# Mutating an antibody Fv against a fungal glutathione peroxidase

The target is glutathione peroxidase from Agaricomycetes, possibly a single domain of it: MTRADIKERVDKIIEENKVAVFSKSYCPYCMKAKKLLQNNYSDVQTTVLELDTENDGAQIQDYLQEKSGQRTVPNIFIGQKHIGGSSDLADLENEGKLKALMA

The starting Fv, numbered sequentially along its heavy (H:) and light (L:) chains: VH: EVKLVESGGGLVQPGGSLTLSCATSGFTFDDYLMYWVRQTPEKRLEWVAYIFPLGDEIYYSDAVKGRFTISRDNAKNTLFLQMSRLKSEDTAVYYCARGYSIPLDYWGQGTSVTVSS VL: DVVMTQTPLSLPVSLGDQASISCRSSQSVSKSFFFNTLHWYLQKPGQSPKLLIYKISDRFSGVPDRFSGSGSGTDFTLKISRVEAEDLGVYFCSQSNSDFTFTFGGGTKLEIK

Modelled complex:
């Protein structure tokens, strides 16, 4: 895919889903984030893209770095806002702030 | 080529302390969840503690919580278990093992801990 | 808490026999690829446990194809099509849990008789 195709794909995922998670299937930090979302927000429209199964996974990570300042996974967006990684998501939940972002 | 070698086991009195070490080689240590798993004299296998690749998340079984401390030194490819306030029920062979996409795929040879008066 | 029950506790065999070991979990294995799946280990005399089968049916590297795993839900089976001397020892099933913990069965001793 071209860089423009990567940008279009990633931006569409973030725009069209309340929650977008860019993930790797073997990453324990990604598994924790997905479990939190599944357990507490299973009714929220969520898309997970497993970058390790994508031919263009590294190019997607490069674009995410450019877009958000974060290349690492999990890389989480809620309501088109960059949330961060697993610890950032957990902090918002523990502070009682995550539910409001899902509305 | 993947090697995990435990050491530091021995005979200790109840209430005593020991520190176990696990020296690793042949893999990228920083990529793995690391575990301590023990085998009791009755041959039961029980997980004891595990630690995330970056050392930032640490978990203990209820049996050892508050008494044992797991840690890792990623620069030296070494896993540790500090054991305190040891009880007779802590008597076991202690194994270190690695976890990733294939869980607990390689184990060390084990180090024996005997807690006896 | 997950409880793993293995049967039989002891399985005497002759070399060349087929062998079948059962494992039952108190909690269903998750349909999620990343959580709640089942593994098999062999502990030969004087050795540490070694992984044989992971994710119910996938053979670990170097494991002969005479070993096969199957099952779903709460009921799982390890089969050995033709037992060889190097297959003797204690077999453990184990469930990996969604919190990255492991629960082990009590073991099945495969022995000659």

All structures and binding effects here are computed, not measured.

## The heavy chain around P28 and Y29

The first mutant is H:L54F, in CDR-H2. H:L54 rests against the target's Y29 (target residues carry no prefix) and hydrogen-bonds to it through the backbone. The mutation is predicted to be deleterious. The mutant cannot be placed on the target reliably, so its contacts are unknown, but a rigid ring may fit beside Y29 less well than leucine does.

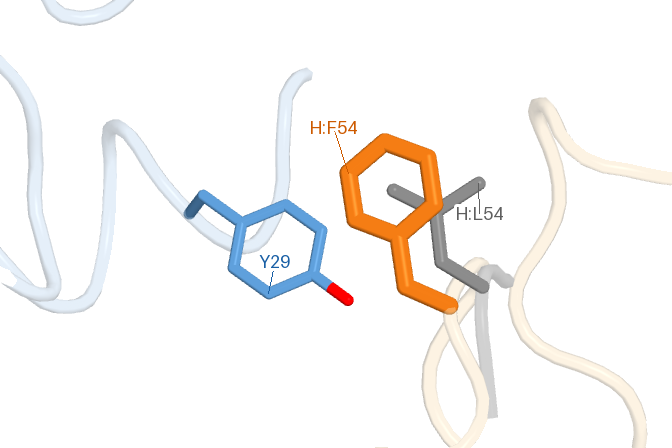
H:L54F beside Y29, with the old side chain in gray, the new one in orange and the target in blue. Here and below, any dashes link polar atoms that lie close in one sampled model; some don't hold up in repeat predictions, and the text doesn't count them.

Next, H:F52W is paired with L:F100E. Both phenylalanines lie against P28 and K32 on a target helix, with H:F52 also reaching Y29 and L:F100 reaching M31. Predicted affinity is lower, and the binding mode is uncertain. A larger ring could crowd the helix, or a charge could be unwelcome beside proline and methionine.

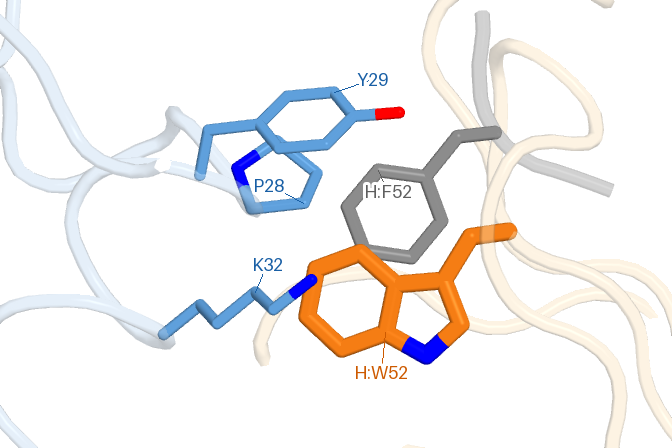
H:F52W with P28, Y29 and K32.

H:L33F enlarges a CDR-H1 leucine that sits against P28. This mutant is predicted to bind worse. Its position on the target is unresolved, though the space beside the proline plausibly suits leucine's shape better.

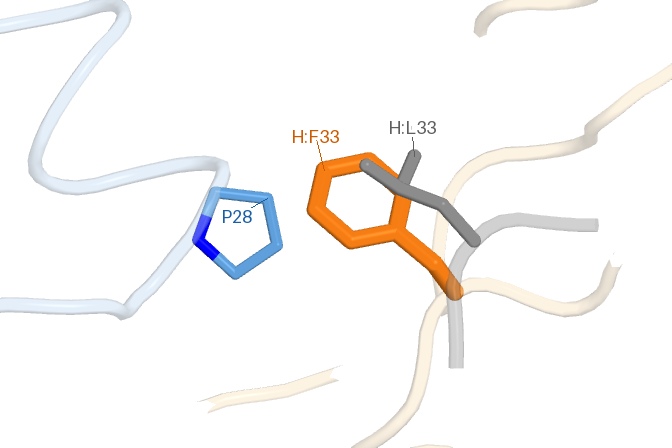
H:L33F next to P28.

H:F52R, on its own, replaces the ring that spans P28, Y29 and K32. Predicted affinity is much lower, with no dependable model of the complex. Arginine gives up the aromatic face and would bring a positive charge near K32, both likely costs.

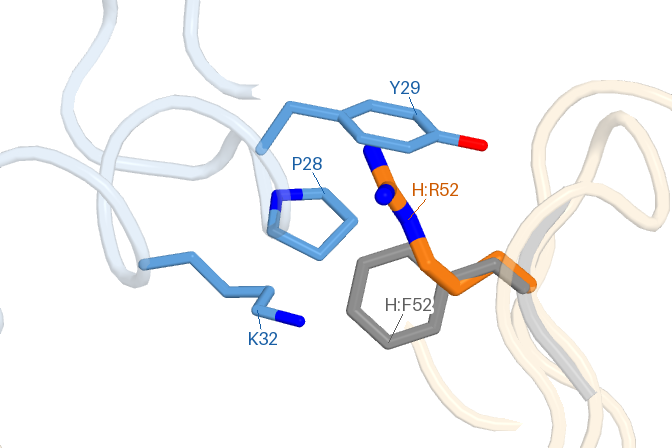
H:F52R, overlaid on the incumbent's pose, with P28, Y29 and K32.

H:L33V shortens the leucine on P28, while H:D56E lengthens an aspartate that touches and hydrogen-bonds to Y29. Together they are predicted to be deleterious. No clear pose emerges, but valine may fall short of P28, or glutamate may overshoot the hydrogen bond.

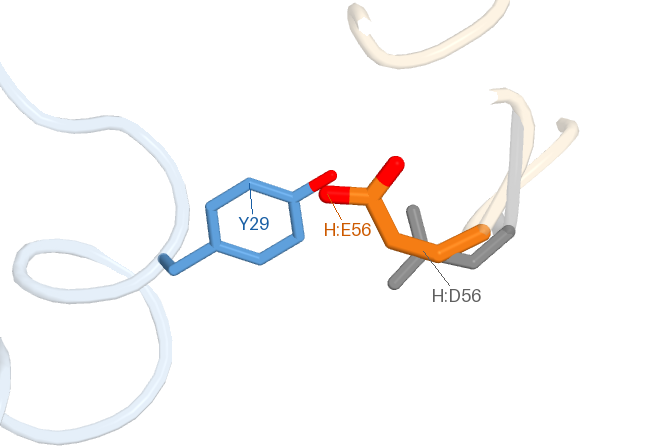
H:D56E near Y29, overlaid on the incumbent's pose.

## The light chain along M31 and K35

The next mutant combines H:P53F with L:F34S. The proline nestles against P28 and Y29, and the CDR-L1 phenylalanine covers M31. The pair is predicted to bind far worse, and its contacts cannot be trusted. Losing proline may reshape CDR-H2, while serine offers methionine little greasy surface; either could be responsible.

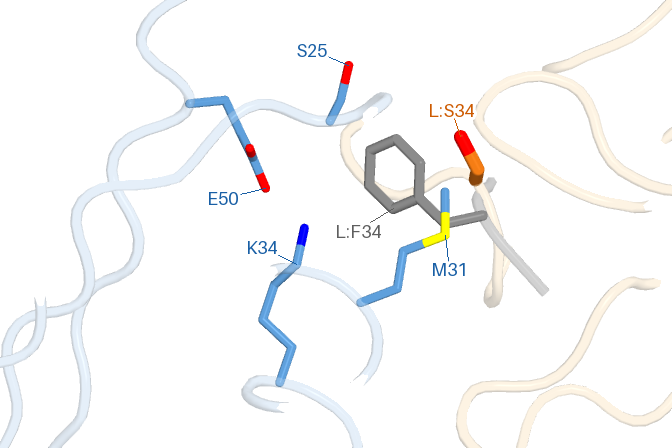
L:F34S with S25, M31, K34 and E50.

L:F35K and L:F100I replace two rings that meet M31, the second also touching P28 and K32. Predicted affinity is lower. The geometry is unsettled, but stripping flat, nonpolar cover from M31 is a reasonable suspect, as is adding lysine near a lysine-rich helix.

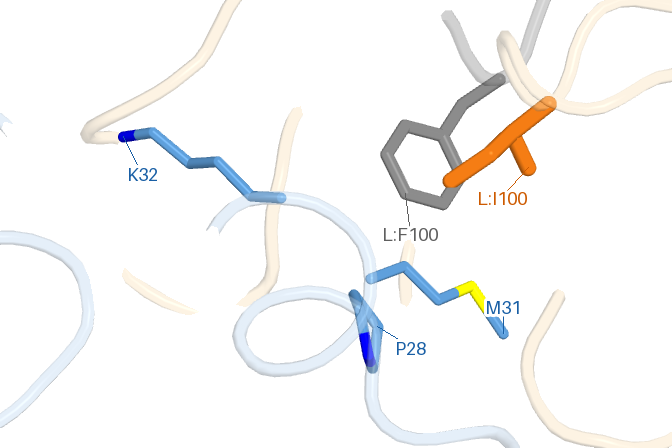
L:F100I with P28, M31 and K32.

In CDR-L3, L:D99W replaces an aspartate that only grazes K35. The change is predicted to be deleterious and yields no convincing pose. So light a contact explains little, although tryptophan adds bulk and removes a negative charge near the lysine.

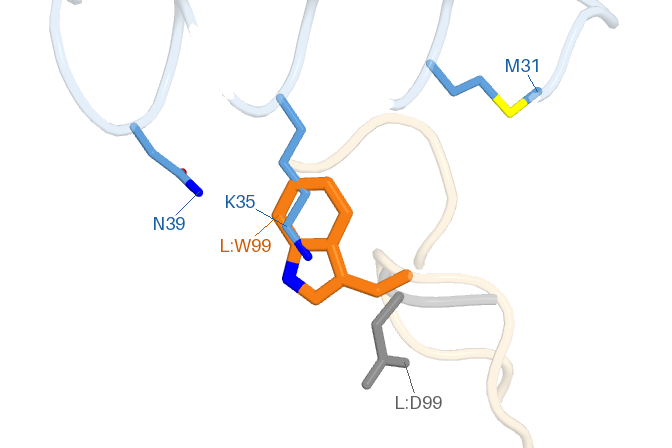
L:D99W, overlaid on the incumbent's pose, with M31, K35 and N39.

## CDR-H2 and CDR-L3 around K32

H:E57K reverses the charge of a glutamate that lies along K32 and forms a salt bridge with it. The mutant is predicted to bind much worse. Its placement is uncertain, but exchanging attraction for repulsion is the natural explanation.

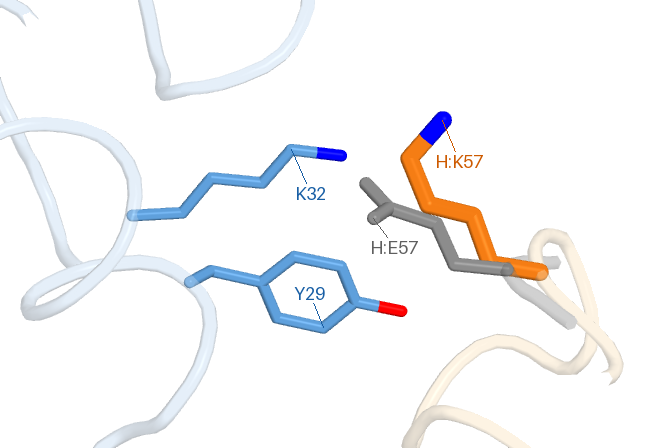
H:E57K with Y29 and K32.

H:L54F returns alongside H:E57L, changing both the leucine on Y29 and the salt-bridge partner of K32. Predicted affinity is lower, again without a reliable complex. H:L54F was already unfavorable alone, so the share due to H:E57L is unclear, though leucine cannot pair with a charge.

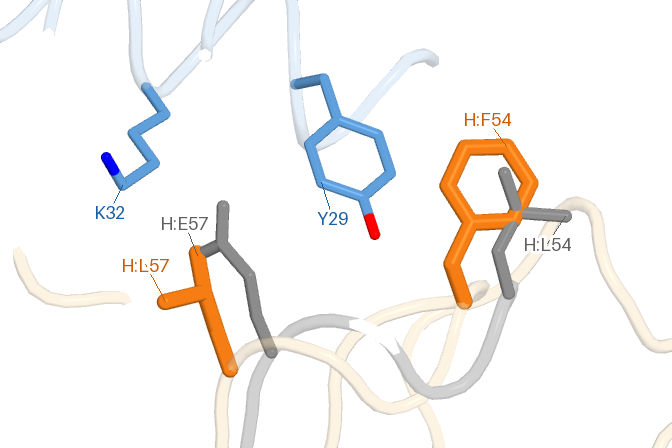
H:L54F and H:E57L with Y29 and K32.

H:Y59F removes the hydroxyl from a tyrosine that just brushes K32, and L:F100D replaces the ring on P28, M31 and K32. This combination is predicted to be deleterious, and its pose is doubtful. Every mutant lacking L:F100 has lost ground, which suggests the ring matters, although each carried another mutation.

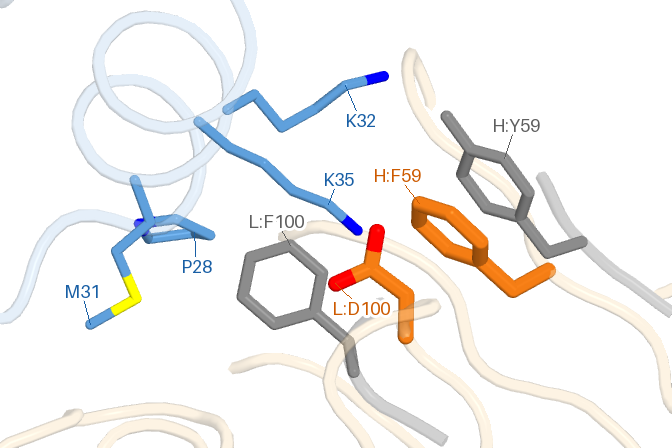
L:F100D and H:Y59F, overlaid on the incumbent's pose, with P28, M31, K32 and K35.

H:F52W is now tried with L:S98D, altering the ring on P28, Y29 and K32 and a serine at the fringe of K35. The mutant is predicted to bind worse. It has no trustworthy pose, but both mutants with H:W52 fare poorly, consistent with tryptophan being too large here.

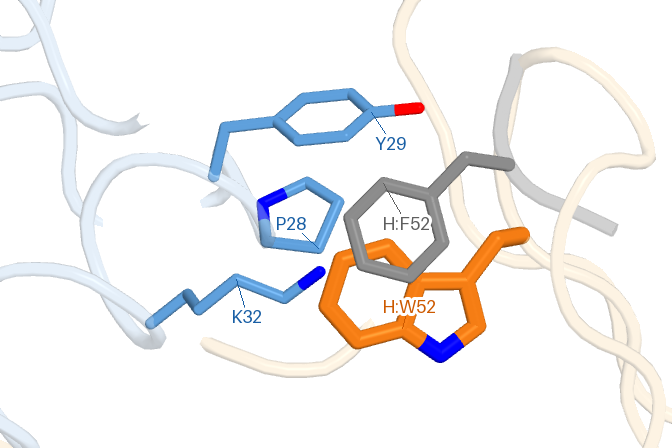
H:F52W against P28, Y29 and K32.

H:F52V shrinks that same ring to a small branched side chain, while L:D99Q neutralizes the aspartate skimming K35. Predicted affinity is far lower, and the new contacts are unknown. The two effects cannot be separated, but larger, smaller and charged replacements of H:F52 all accompany losses, hinting at a site shaped for phenylalanine.

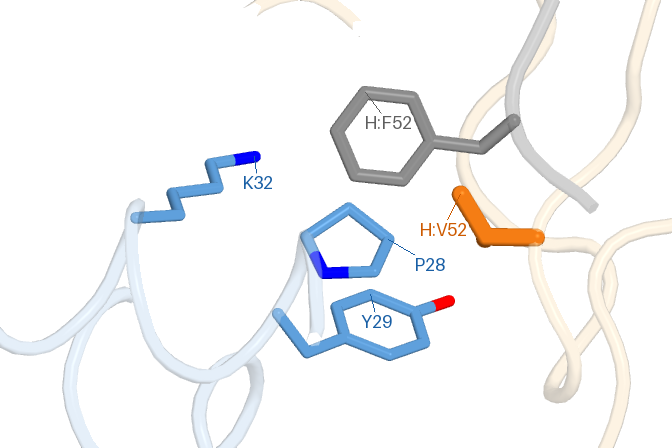
H:F52V with P28, Y29 and K32.

## The rim, and CDR-H3 beside Y26

H:D31E lengthens a CDR-H1 aspartate with no consistent target contact, and L:S98D again changes the serine at the edge of K35. The pair is predicted to be beneficial and becomes the incumbent, replacing the starting design. H:E31 still has no steady partner and L:D98 only skims K35, so contacts do not explain the gain. Extra negative charge near the lysine may help. The result also points to H:F52W as the liability when it accompanied L:S98D.

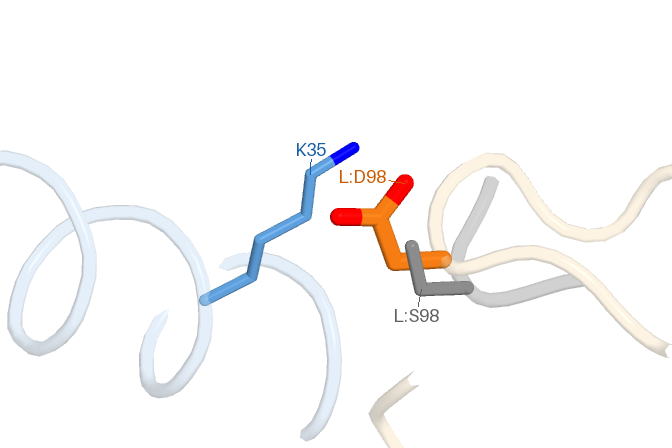
L:S98D near K35.

On this new background come H:S101G and L:K31E. The CDR-H3 serine lies against Y26 in a target loop, while the CDR-L1 lysine makes no lasting contact. The mutant is predicted to bind far better, and both mutations are kept. The Fv shifts, and H:G101 forms a backbone-to-backbone hydrogen bond with Y26. H:E31 now hydrogen-bonds to Y26 too, H:Y32 settles against it, and H:I102 meets M31.

Glycine, small and flexible, probably lets the two backbones approach. L:E31 has no steady contact, but its charge reversal could suit the target's lysines, so neither mutation can claim the gain alone.

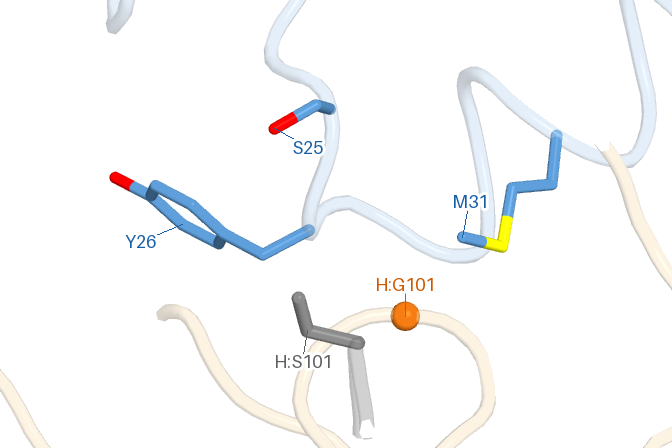
H:S101G with S25, Y26 and M31.

H:P103E changes a CDR-H3 proline that has no regular contact with the target. Predicted affinity is higher, making this mutant the incumbent. The glutamate finds no steady partner either, leaving the gain unexplained by contacts; a freer loop or long-range attraction might contribute.

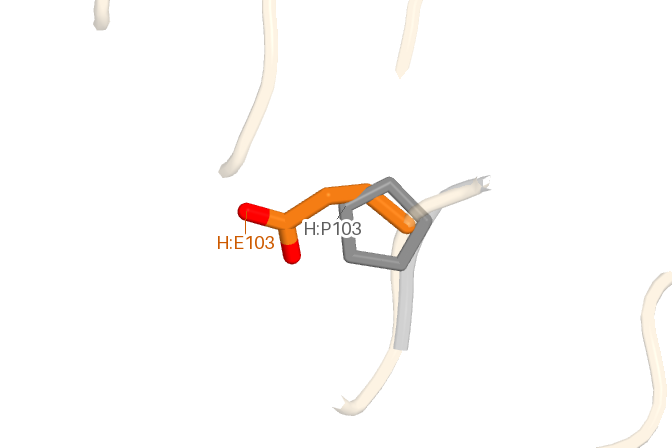
H:P103E, with no target residue close enough to be drawn.

## What the target wants

That last incumbent is the best design overall, carrying H:D31E, H:S101G, H:P103E, L:K31E and L:S98D. It is predicted to bind far better than the start, with a confidently modelled interface.

Its sequence: VH: EVKLVESGGGLVQPGGSLTLSCATSGFTFDEYLMYWVRQTPEKRLEWVAYIFPLGDEIYYSDAVKGRFTISRDNAKNTLFLQMSRLKSEDTAVYYCARGYGIELDYWGQGTSVTVSS VL: DVVMTQTPLSLPVSLGDQASISCRSSQSVSESFFFNTLHWYLQKPGQSPKLLIYKISDRFSGVPDRFSGSGSGTDFTLKISRVEAEDLGVYFCSQSNDDFTFTFGGGTKLEIK

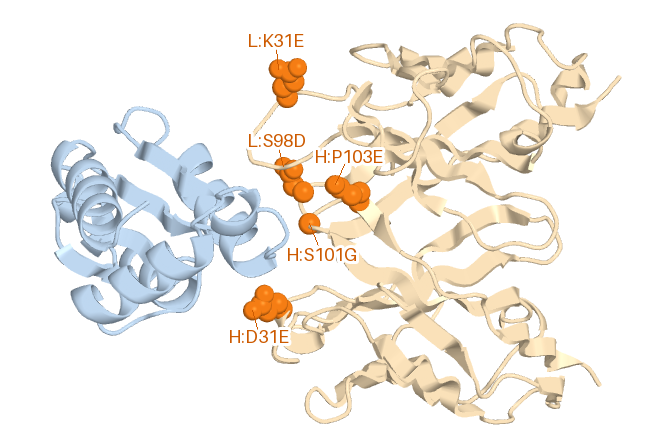
The final complex, with the target in pale blue, the binder in pale orange and the side chains that differ from the start as orange spheres.

The predictions favor keeping a close-fitting nonpolar core on the helix bearing P28, Y29, M31 and K32. That means phenylalanine at H:52 and L:100, leucine at H:33 and H:54, and proline at H:53, with L:F35 and H:I102 covering M31. Farther along, L:F34 now lies on K35, Q38 and N39, and L:F33 on Q38. Several of these positions were changed only in pairs or not at all, so their individual importance is less certain.

At the Y26 loop, the models favor backbone pairing through glycine at H:101, with the rings of H:Y32 and H:Y100 against Y26 and H:Y100 also hydrogen-bonded to D52. Acidic side chains suit the surroundings: H:E57 forms a salt bridge with K32, H:E31 forms one with K24, and H:D56 hydrogen-bonds to Y29.

The predictions disfavor resizing the core residues, putting charges in place of their rings, and setting a positive side chain opposite K32. The computed gains all come from mutants that leave this core intact and add negative charge around it, the largest also bringing glycine to Y26.